The target is the lasso peptide biosynthesis B2 protein from Brevundimonas: MEDLLRLAAEELLHPTSAPDDRIPPPALPSARLPAPPPIRPTLRDVATFAVIWIDAVRRRPTLLELSHRYARRAGRRSDPEALAARVEVFRQLLPLAPWTGACLLQAELLLRFVNAAGLDADWVFGVRTFPFLAHCWLQNGDQCVSEAPETLTVYRPILVI

The starting design is a 79-residue minibinder: MGWSLEEMKEYFEFFFDLFLRYMLYYNPDSGPEELKERFRKFAEDMLDVLREYLGSDEDLEELAEFFEDQFEKRFEELA

This is the structural model for those sequences.
């Protein structure tokens, strides 16, 4: 949590890209993904999740490192039904991890998990004031990927990766 | 992205625990023979995914041998 606040404050003060190279952050999403089909994780999905989890938790990336790792992927769109199915598998796997942290780690885990299936989403960082808080989430165009659009209304997007 | 071979050996218990938790939840009626067969497949999937994260094929081969040895040890304990 404090790492996300620090990263957000650093981005506001010292943007990671020059202004004319920067992809502007998207508008807040207002839609949901479609309902997922009945689906369960396979053991291959467990293996994929486990490796992604270990790799993510063994590192302490800066926002610059995250931006470079996931570089310039903003604006890609995935098939909503395929994405919804993959997100549902992730939702079932997440409780199996011993520790998953807050939104920063969970967004990274989810993004990597959908990437392993050839899908993508925009990773968006936002802030609110009074109190100053930071949050991050995934969106597929106007569709929230990881949470309900109502939970995001208080944030102003400042960065997309 | 280099993972050390020693780190991977330390993570074996996490992989094995995750496998058991999955089987308990999704396949609770599995007997010992099915558990052994499914874990072998799971280990193959783990090594296939790990190929993208390990720094060398030599490390992958040594890890495969380690998983096989640990698999047999742990399943002897279950029998």
């Amino acid at each position: 949590m404090e790492d996300l606040l620090r990263l957000a404050a650093e981005e506001l003060l010292h943007p990671t890209s020059a202004p004319d190279d920067r992809i502007p952050p998207p508008a807040l999403p207002s839609a949901r993904l479609p309902a997922p089909p009945p689906i369960r994780p396979t053991l291959r999905d467990v293996a994929t999740f486990a490796v992604i989890w270990i790799d993510a938790v063994r590192r302490r990336p800066t926002l610059l490192e995250l931006s470079h790792r996931y570089a310039r992927r903003a604006g890609r769109r995935s098939d909503p039904e395929a994405l919804a199915a993959r997100v549902e598998v992730f939702r079932q796997l997440l409780p199996l991890a011993p520790w998953t942290g807050a939104c920063l780690l969970q967004a990274e885990l989810l993004l990597r998990f959908v990437n392993a299936a050839g899908l993508d989403a925009d990773w968006v960082f936002g802030v609110r004031t009074f109190p100053f808080l930071a949050h991050c989430w995934l969106q597929n165009g106007d569709q929230c990927v990881s949470e309900a659009p109502e939970t995001l209304t208080v944030y102003r997007p400042i960065l997309v990766i | 992205m280099g993972w050390s071979l020693e780190e991977m050996k330390e993570y074996f218990e996490f992989f094995f625990d995750l496998f058991l938790r999955y089987m308990l939840y999704y396949n609770p009626d599995s007997g010992p023979e099915e558990l052994k067969e499914r874990f072998r497949k799971f280990a193959e999937d783990m090594l296939d995914v790990l190929r993208e994260y390990l720094g060398s094929d030599e490390d992958l081969e040594e890890l495969a041998e380690f998983f096989e040895d640990q698999f047999e040890k742990r399943f002897e304990e279950l029998a």

The site centres on a target helix with a hydrophobic stretch formed by Leu43, Val46, Ala47, Ala50, Val51, Trp53 and Ile54. The target's Leu96, Ala97 and Pro98 lie alongside, and its Arg40, Arg44, Asp55, Arg58 and Arg112 supply charge around the edges. The binder meets this surface mainly with its first two helices.

All structures and outcomes here come from computational predictions of the complex, not from measurements. Each design is made from, and compared with, the best one so far, called the current lead.

## Design 1: position 18

With L18F, the binder is predicted to hold the target more firmly. Leu18, on the binder's first helix, touches the target's Ala50 and Leu96. Phenylalanine keeps these partners and also reaches Phe49, Trp53 and Ala97, although the binder's Phe14 loses touch with target Ala50. The larger ring likely fills this hydrophobic hollow more completely. L18F is carried forward.

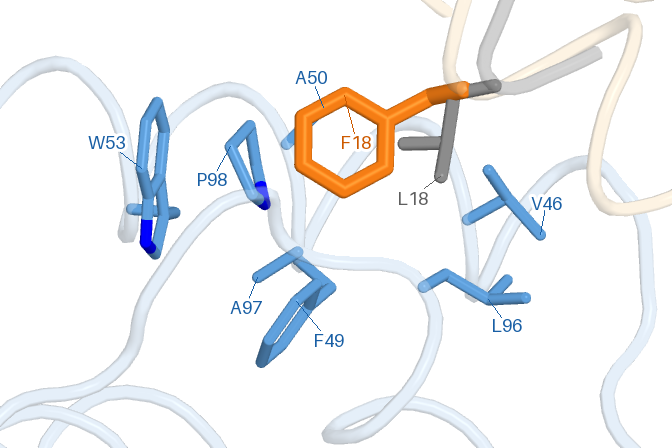
L18F, with the old side chain in gray, the new one in orange, and target residues including Phe49, Ala50, Trp53 and Leu96 in blue. These views use one predicted model apiece and draw its polar contacts as dashes; the discussion ignores those that don't recur across predictions.

## Design 2: positions 11, 22 and 46

Y11F/Y22F/M46T probably impairs binding, according to the prediction. Both binder tyrosines lose their hydroxyls, and with them go hydrogen bonds to the target: from position 11 to Arg58, and from position 22 to the Pro41 backbone. On the second helix, the short Thr46 only grazes target Ala47, and the binder's Trp3 also lets go of target Val51 and Asp55. Any of these losses could contribute. The current lead stays.

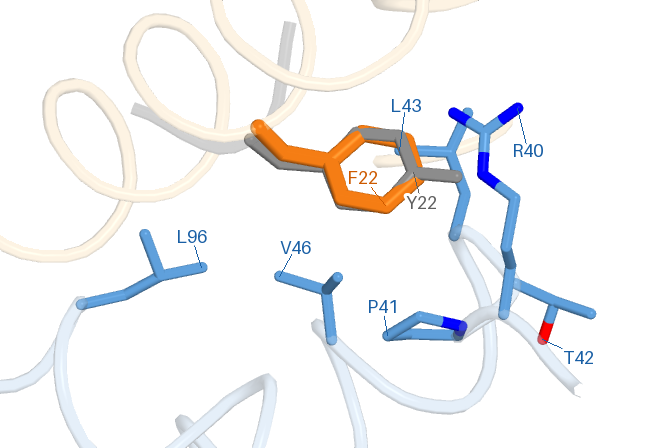
Y22F beside the target's Pro41, Thr42, Leu43 and Val46.

## Design 3: positions 11, 26 and 46

Y11G/Y26F/M46L yields a binder expected to grip the target more firmly than the current lead. Gly11 gives up the tyrosine's hold on target Arg58 and scarcely reaches Ile54. Phe26 still rests on the target's Arg40 and Pro41 but cannot hydrogen-bond to Gln92, while Leu46 keeps methionine's contact with target Ala47. The binder's Asp45 gains a hydrogen bond to the target's Arg44 backbone, yet the contacts, mostly losses, do not readily explain the gain. All three changes are kept.

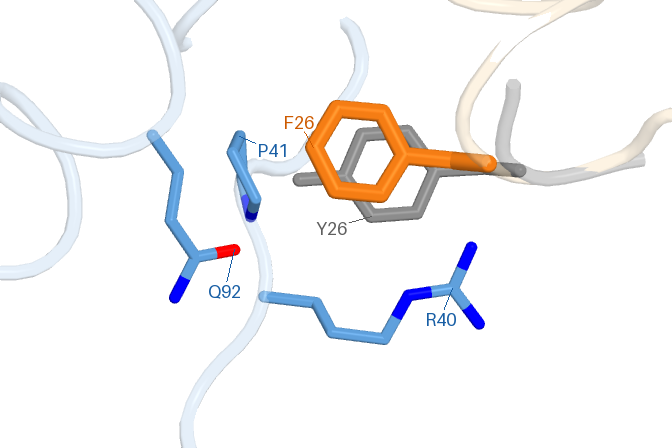
Y26F with the target's Arg40, Pro41 and Gln92.

## Design 4: positions 10, 15 and 19

For E10V/F15I/F19E, the computed verdict is much worse binding. In the current lead, Glu10 forms a salt bridge with target Arg58, Phe15 covers target Ala50, Val51 and Ile54, and Phe19 leans on target Leu43. The variant cannot be placed reliably, so its contacts are unknown. Removing a charge pair, shrinking a central side chain and putting a carboxylate against a leucine are all plausible costs. None is adopted.

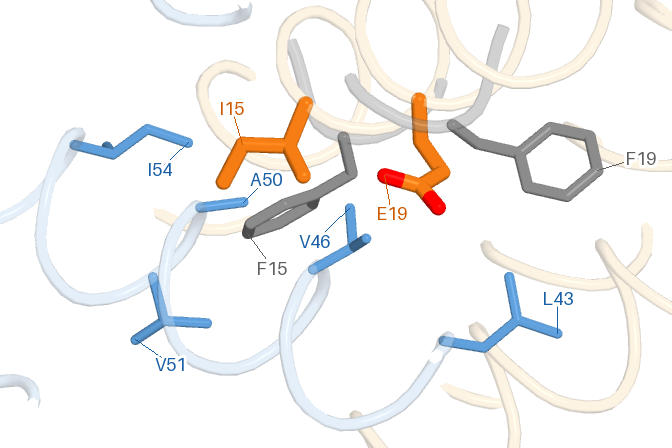
F15I and F19E, laid onto the earlier design's pose, near the target's Leu43, Ala50, Val51 and Ile54.

## Design 5: position 14

As for F14E, the modelled binder ends up binding about as well as before. The binder's Phe14 lies against the target's Trp53 and Ile54, and glutamate retains only Ile54. Since even a charged replacement is tolerated, the ring appears to add little here. The current lead keeps Phe14.

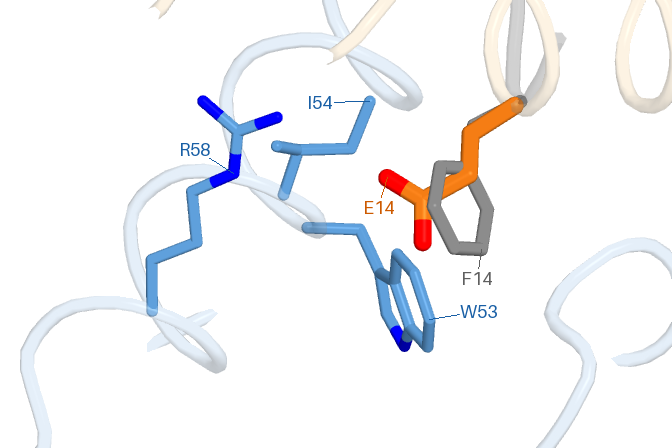
F14E next to the target's Trp53, Ile54 and Arg58.

## Design 6: positions 19, 25 and 46

The F19L/Y25F/L46V variant is expected to show far weaker binding than the current lead. Beforehand, the binder's Phe19 and Leu46 meet target Leu43 and Ala47 respectively, and its Tyr25 just brushes target Leu96. No dependable arrangement emerges afterwards. The changes look conservative, but the smaller side chains at 19 and 46 may fall short of the target helix. The design is set aside.

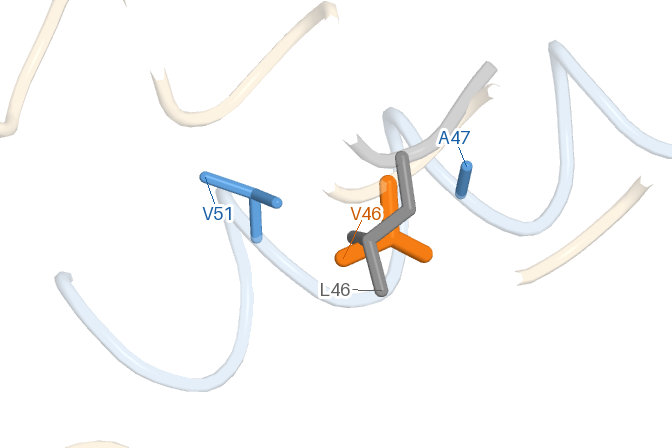
L46V with the target's Ala47 and Val51.

## Design 7: position 38

With R38M, the binder is predicted to hold the target just as firmly. Arg38, on the binder's second helix, rests against target Leu43, and methionine does the same. This suggests that the contact uses arginine's hydrocarbon stem and has no need of its charge. The change is not retained.

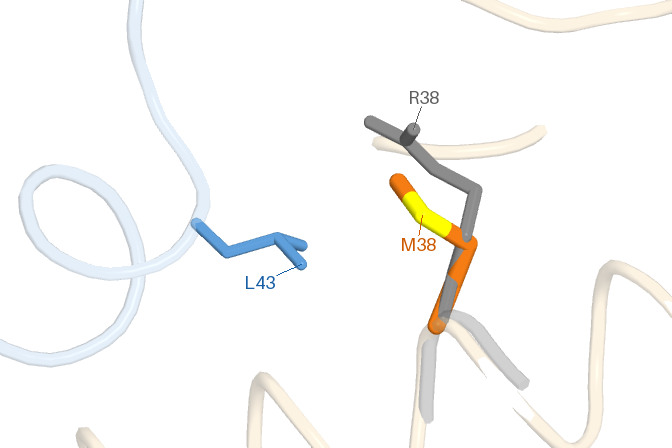
R38M beside the target's Leu43.

## Design 8: position 35

L35M probably makes no difference to binding, as modelled. Neither side chain at this second-helix position makes lasting contact with the target, which fits the neutral result. The binder's Phe14 picks up target Pro98 without evident benefit, and the current lead stands.

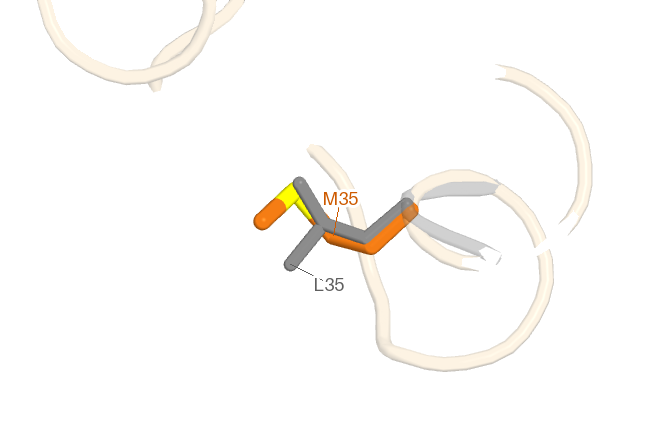
L35M, with no target residue near enough to be drawn.

## Design 9: position 22

Y22W yields a binder predicted to grip the target less firmly than the current lead. The binder's Tyr22 hydrogen-bonds to the target's Pro41 backbone while nestling against Pro41, Leu43 and Val46. Tryptophan keeps Leu43 and Val46 and reaches Leu96, but loses Pro41 altogether. The binder's Phe18 also parts from target Trp53 and Pro98, and new contacts by binder Trp3 and Phe14 do not compensate. Tyrosine's size and hydroxyl seem better matched to this spot, and it stays.

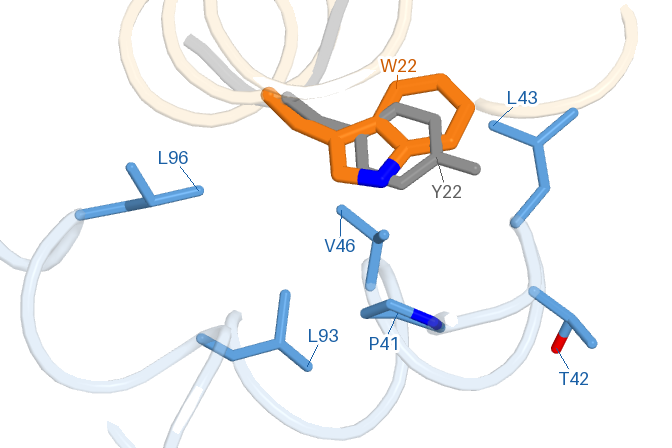
Y22W among the target's Pro41, Leu43, Val46 and Leu96.

## Design 10: positions 14, 42 and 48

For F14M/F42Q/D48N, the prediction is far worse binding. In the current lead, Phe14 touches target Trp53 and Ile54, Phe42 covers target Leu43, Val46 and Ala47, and Asp48 pairs with target Arg44. The variant's placement is uncertain. Because position 14 tolerates glutamate, suspicion falls more on the polar glutamine facing a hydrophobic patch and on the neutralized aspartate. The changes are dropped.

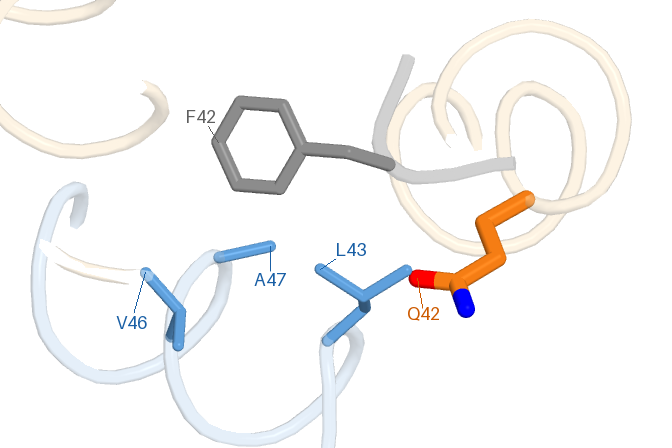
F42Q, superimposed on the earlier design's pose, with the target's Leu43, Val46 and Ala47.

## Design 11: positions 21, 22 and 48

As for R21W/Y22W/D48N, the binder ends up with much worse predicted binding. The original residues all make polar links to the target: Arg21 to the Leu96 backbone, Tyr22 to the Pro41 backbone and Asp48 to the Arg44 side chain. No trustworthy complex shows what replaces them. Y22W is unfavorable alone, and a second bulky ring and a lost charge may compound the harm. The current lead is unchanged.

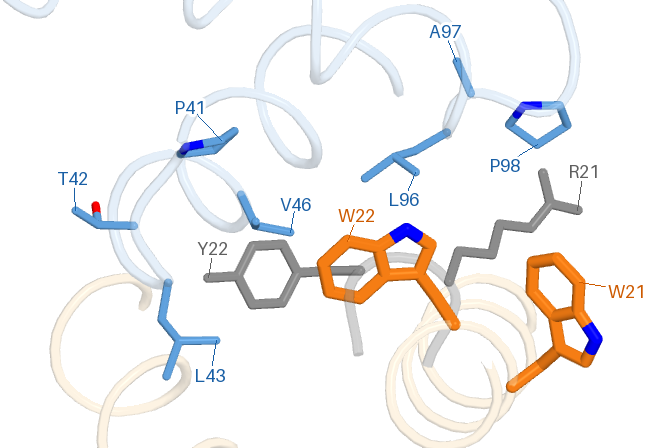
R21W and Y22W, laid onto the earlier design's pose, near the target's Pro41, Leu43, Leu96 and Pro98.

## Design 12: positions 10, 45 and 49

The E10Q/D45M/V49L variant is predicted to bind far more weakly than the current lead. The binder's Glu10 and Asp45 engage target Arg58 and Arg44 respectively, and its Val49 sits against target Arg44, Thr48 and Val51. The variant finds no convincing position. Removing acids opposite arginines may weaken electrostatic attraction, and leucine may crowd the space that valine occupies. These changes are discarded.

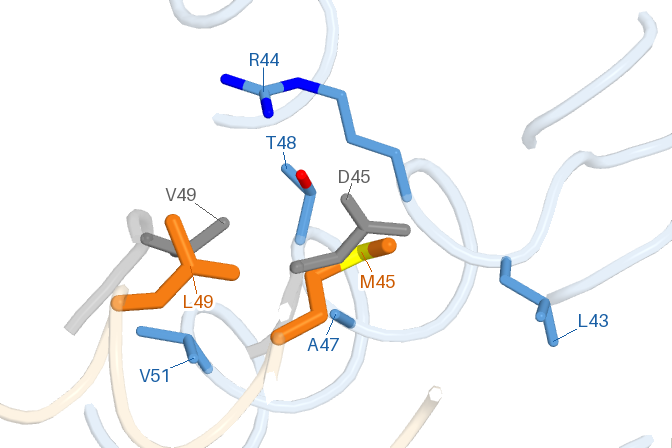
D45M and V49L with the target's Arg44, Ala47, Thr48 and Val51.

## Design 13: positions 22, 26 and 42

With Y22K/F26L/F42M, the binder is expected to hold the target much less firmly. The binder's Tyr22, Phe26 and Phe42 together cover the target's Arg40, Pro41, Leu43, Val46 and Ala47, where a loop enters the helix. The new contacts cannot be read with confidence, but flexible chains may cover this surface less well than rings, and lysine brings positive charge near target Arg40. The current lead keeps its rings.

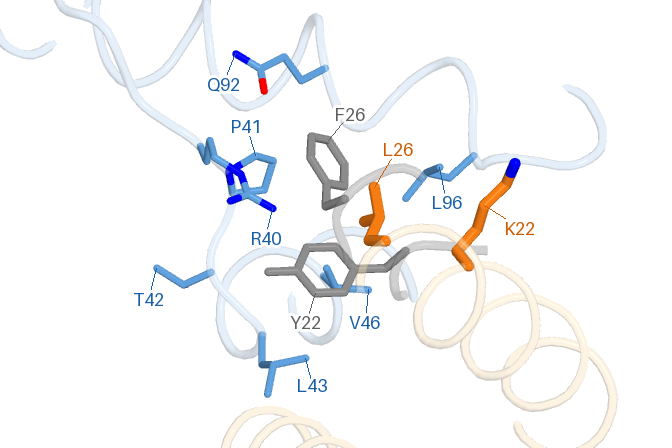
Y22K and F26L, placed on the earlier design's pose, beside the target's Arg40, Pro41, Leu43 and Val46.

## Design 14: positions 15, 18 and 42

F15W/F18V/F42T probably impairs binding severely, going by the prediction. These binder phenylalanines span the target's hydrophobic stretch from Leu43 to Ile54, with Phe18 also reaching target Leu96, Ala97 and Pro98. Without them the modelled binder has no settled position. Valine and threonine may leave gaps, while tryptophan may be too large at 15. Nothing is carried forward.

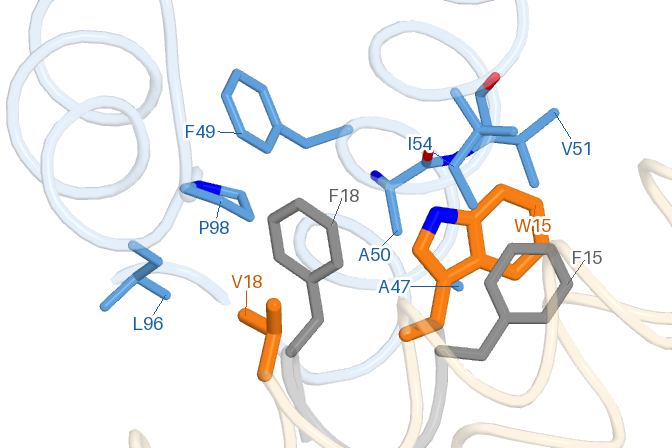
F15W and F18V, laid onto the earlier design's pose, with the target's Phe49, Ala50, Val51, Ile54 and Leu96.

## Design 15: positions 11, 25 and 46

G11F/Y25V/L46W yields a binder whose computed grip is far weaker than the current lead's. Phe11 gains packing against target Ile54 and Arg58, and Val25, like the tyrosine before it, only skims target Leu96. Trp46, despite its size, hardly touches target Ala47, where leucine sits snugly. A poor fit at 46 is possible, but the contacts do not account for so large a drop. The design is rejected.

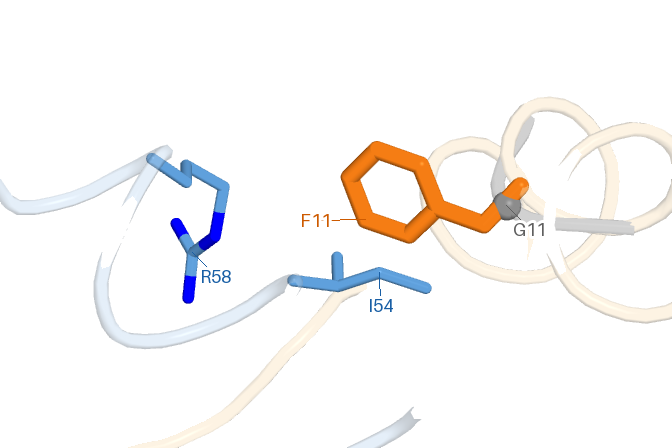
G11F next to the target's Ile54 and Arg58.

## Design 16: positions 8, 21 and 55

For M8A/R21K/G55P, the computed verdict is better binding. The binder's Lys21 behaves like arginine, lying against target Leu96 and hydrogen-bonding to its backbone. Positions 8 and 55 have no persistent target contact before or after, and the binder's Phe14 gains target Pro98. The contacts leave the gain largely unexplained. Alanine may favor the first helix and proline may stiffen its loop, but neither is tested alone. All three changes join the current lead.

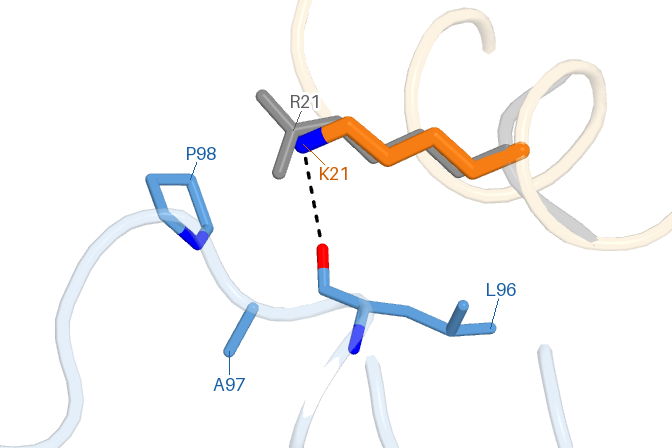
R21K with the target's Leu96, Ala97 and Pro98.

## Design 17: positions 4, 14 and 47

As for S4T/F14L/L47I, the binder is predicted to bind about as well as before. Positions 4 and 47 make no stable contact with the target in either form. Leu14 keeps target Trp53 and Ile54 but loses Pro98, while the binder's Tyr25 settles against target Leu96. Position 14 again appears permissive. The changes are not adopted.

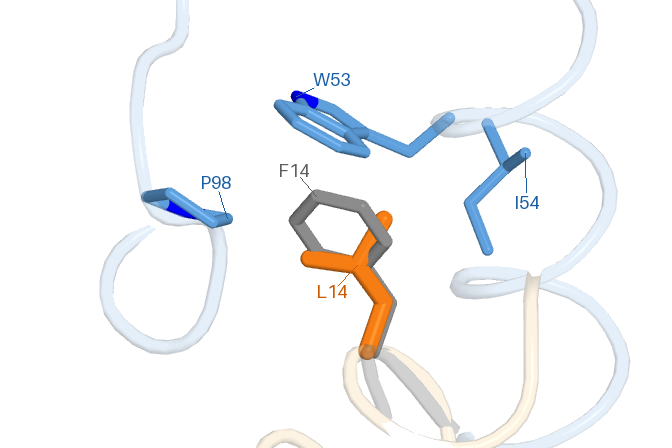
F14L beside the target's Trp53, Ile54 and Pro98.

## What the predictions favor

Design 16 is the best overall, combining M8A/Y11G/L18F/R21K/Y26F/M46L/G55P. Its interface is modelled with confidence, and its predicted binding is far better than the starting design's.

Its sequence is: MGWSLEEAKEGFEFFFDFFLKYMLYFNPDSGPEELKERFRKFAEDLLDVLREYLPSDEDLEELAEFFEDQFEKRFEELA

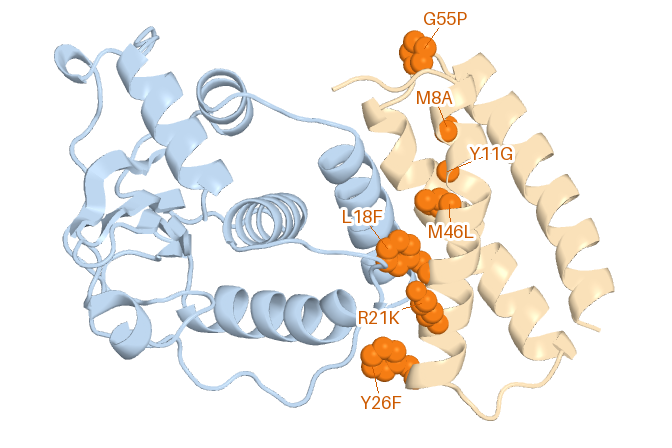
The final complex, with the target in pale blue, the binder in pale orange and side chains that differ from the start as orange spheres.

The predictions favor aromatic coverage of the target's hydrophobic helix. The clearest evidence concerns binder position 18, where phenylalanine outdoes leucine and bridges target Trp53 and Leu96, and position 22, where tyrosine outdoes tryptophan and bonds to the target's Pro41 backbone.

Designs with several changes give less direct support to phenylalanines at 15, 19, 26 and 42, leucine at 46 and valine at 49. At the edges, they favor keeping acids at 10, 45 and 48, near the target's arginines, and lysine or arginine at 21 to reach the target's Leu96 backbone. Position 11 needs no side chain, and positions 14, 35 and 38 tolerate the replacements tried.

The predictions argue against shrinking the central rings or making them polar, and against stripping the acids. Every design that introduces a tryptophan at the interface also fares worse, so extra bulk appears useful only where the target has room for it.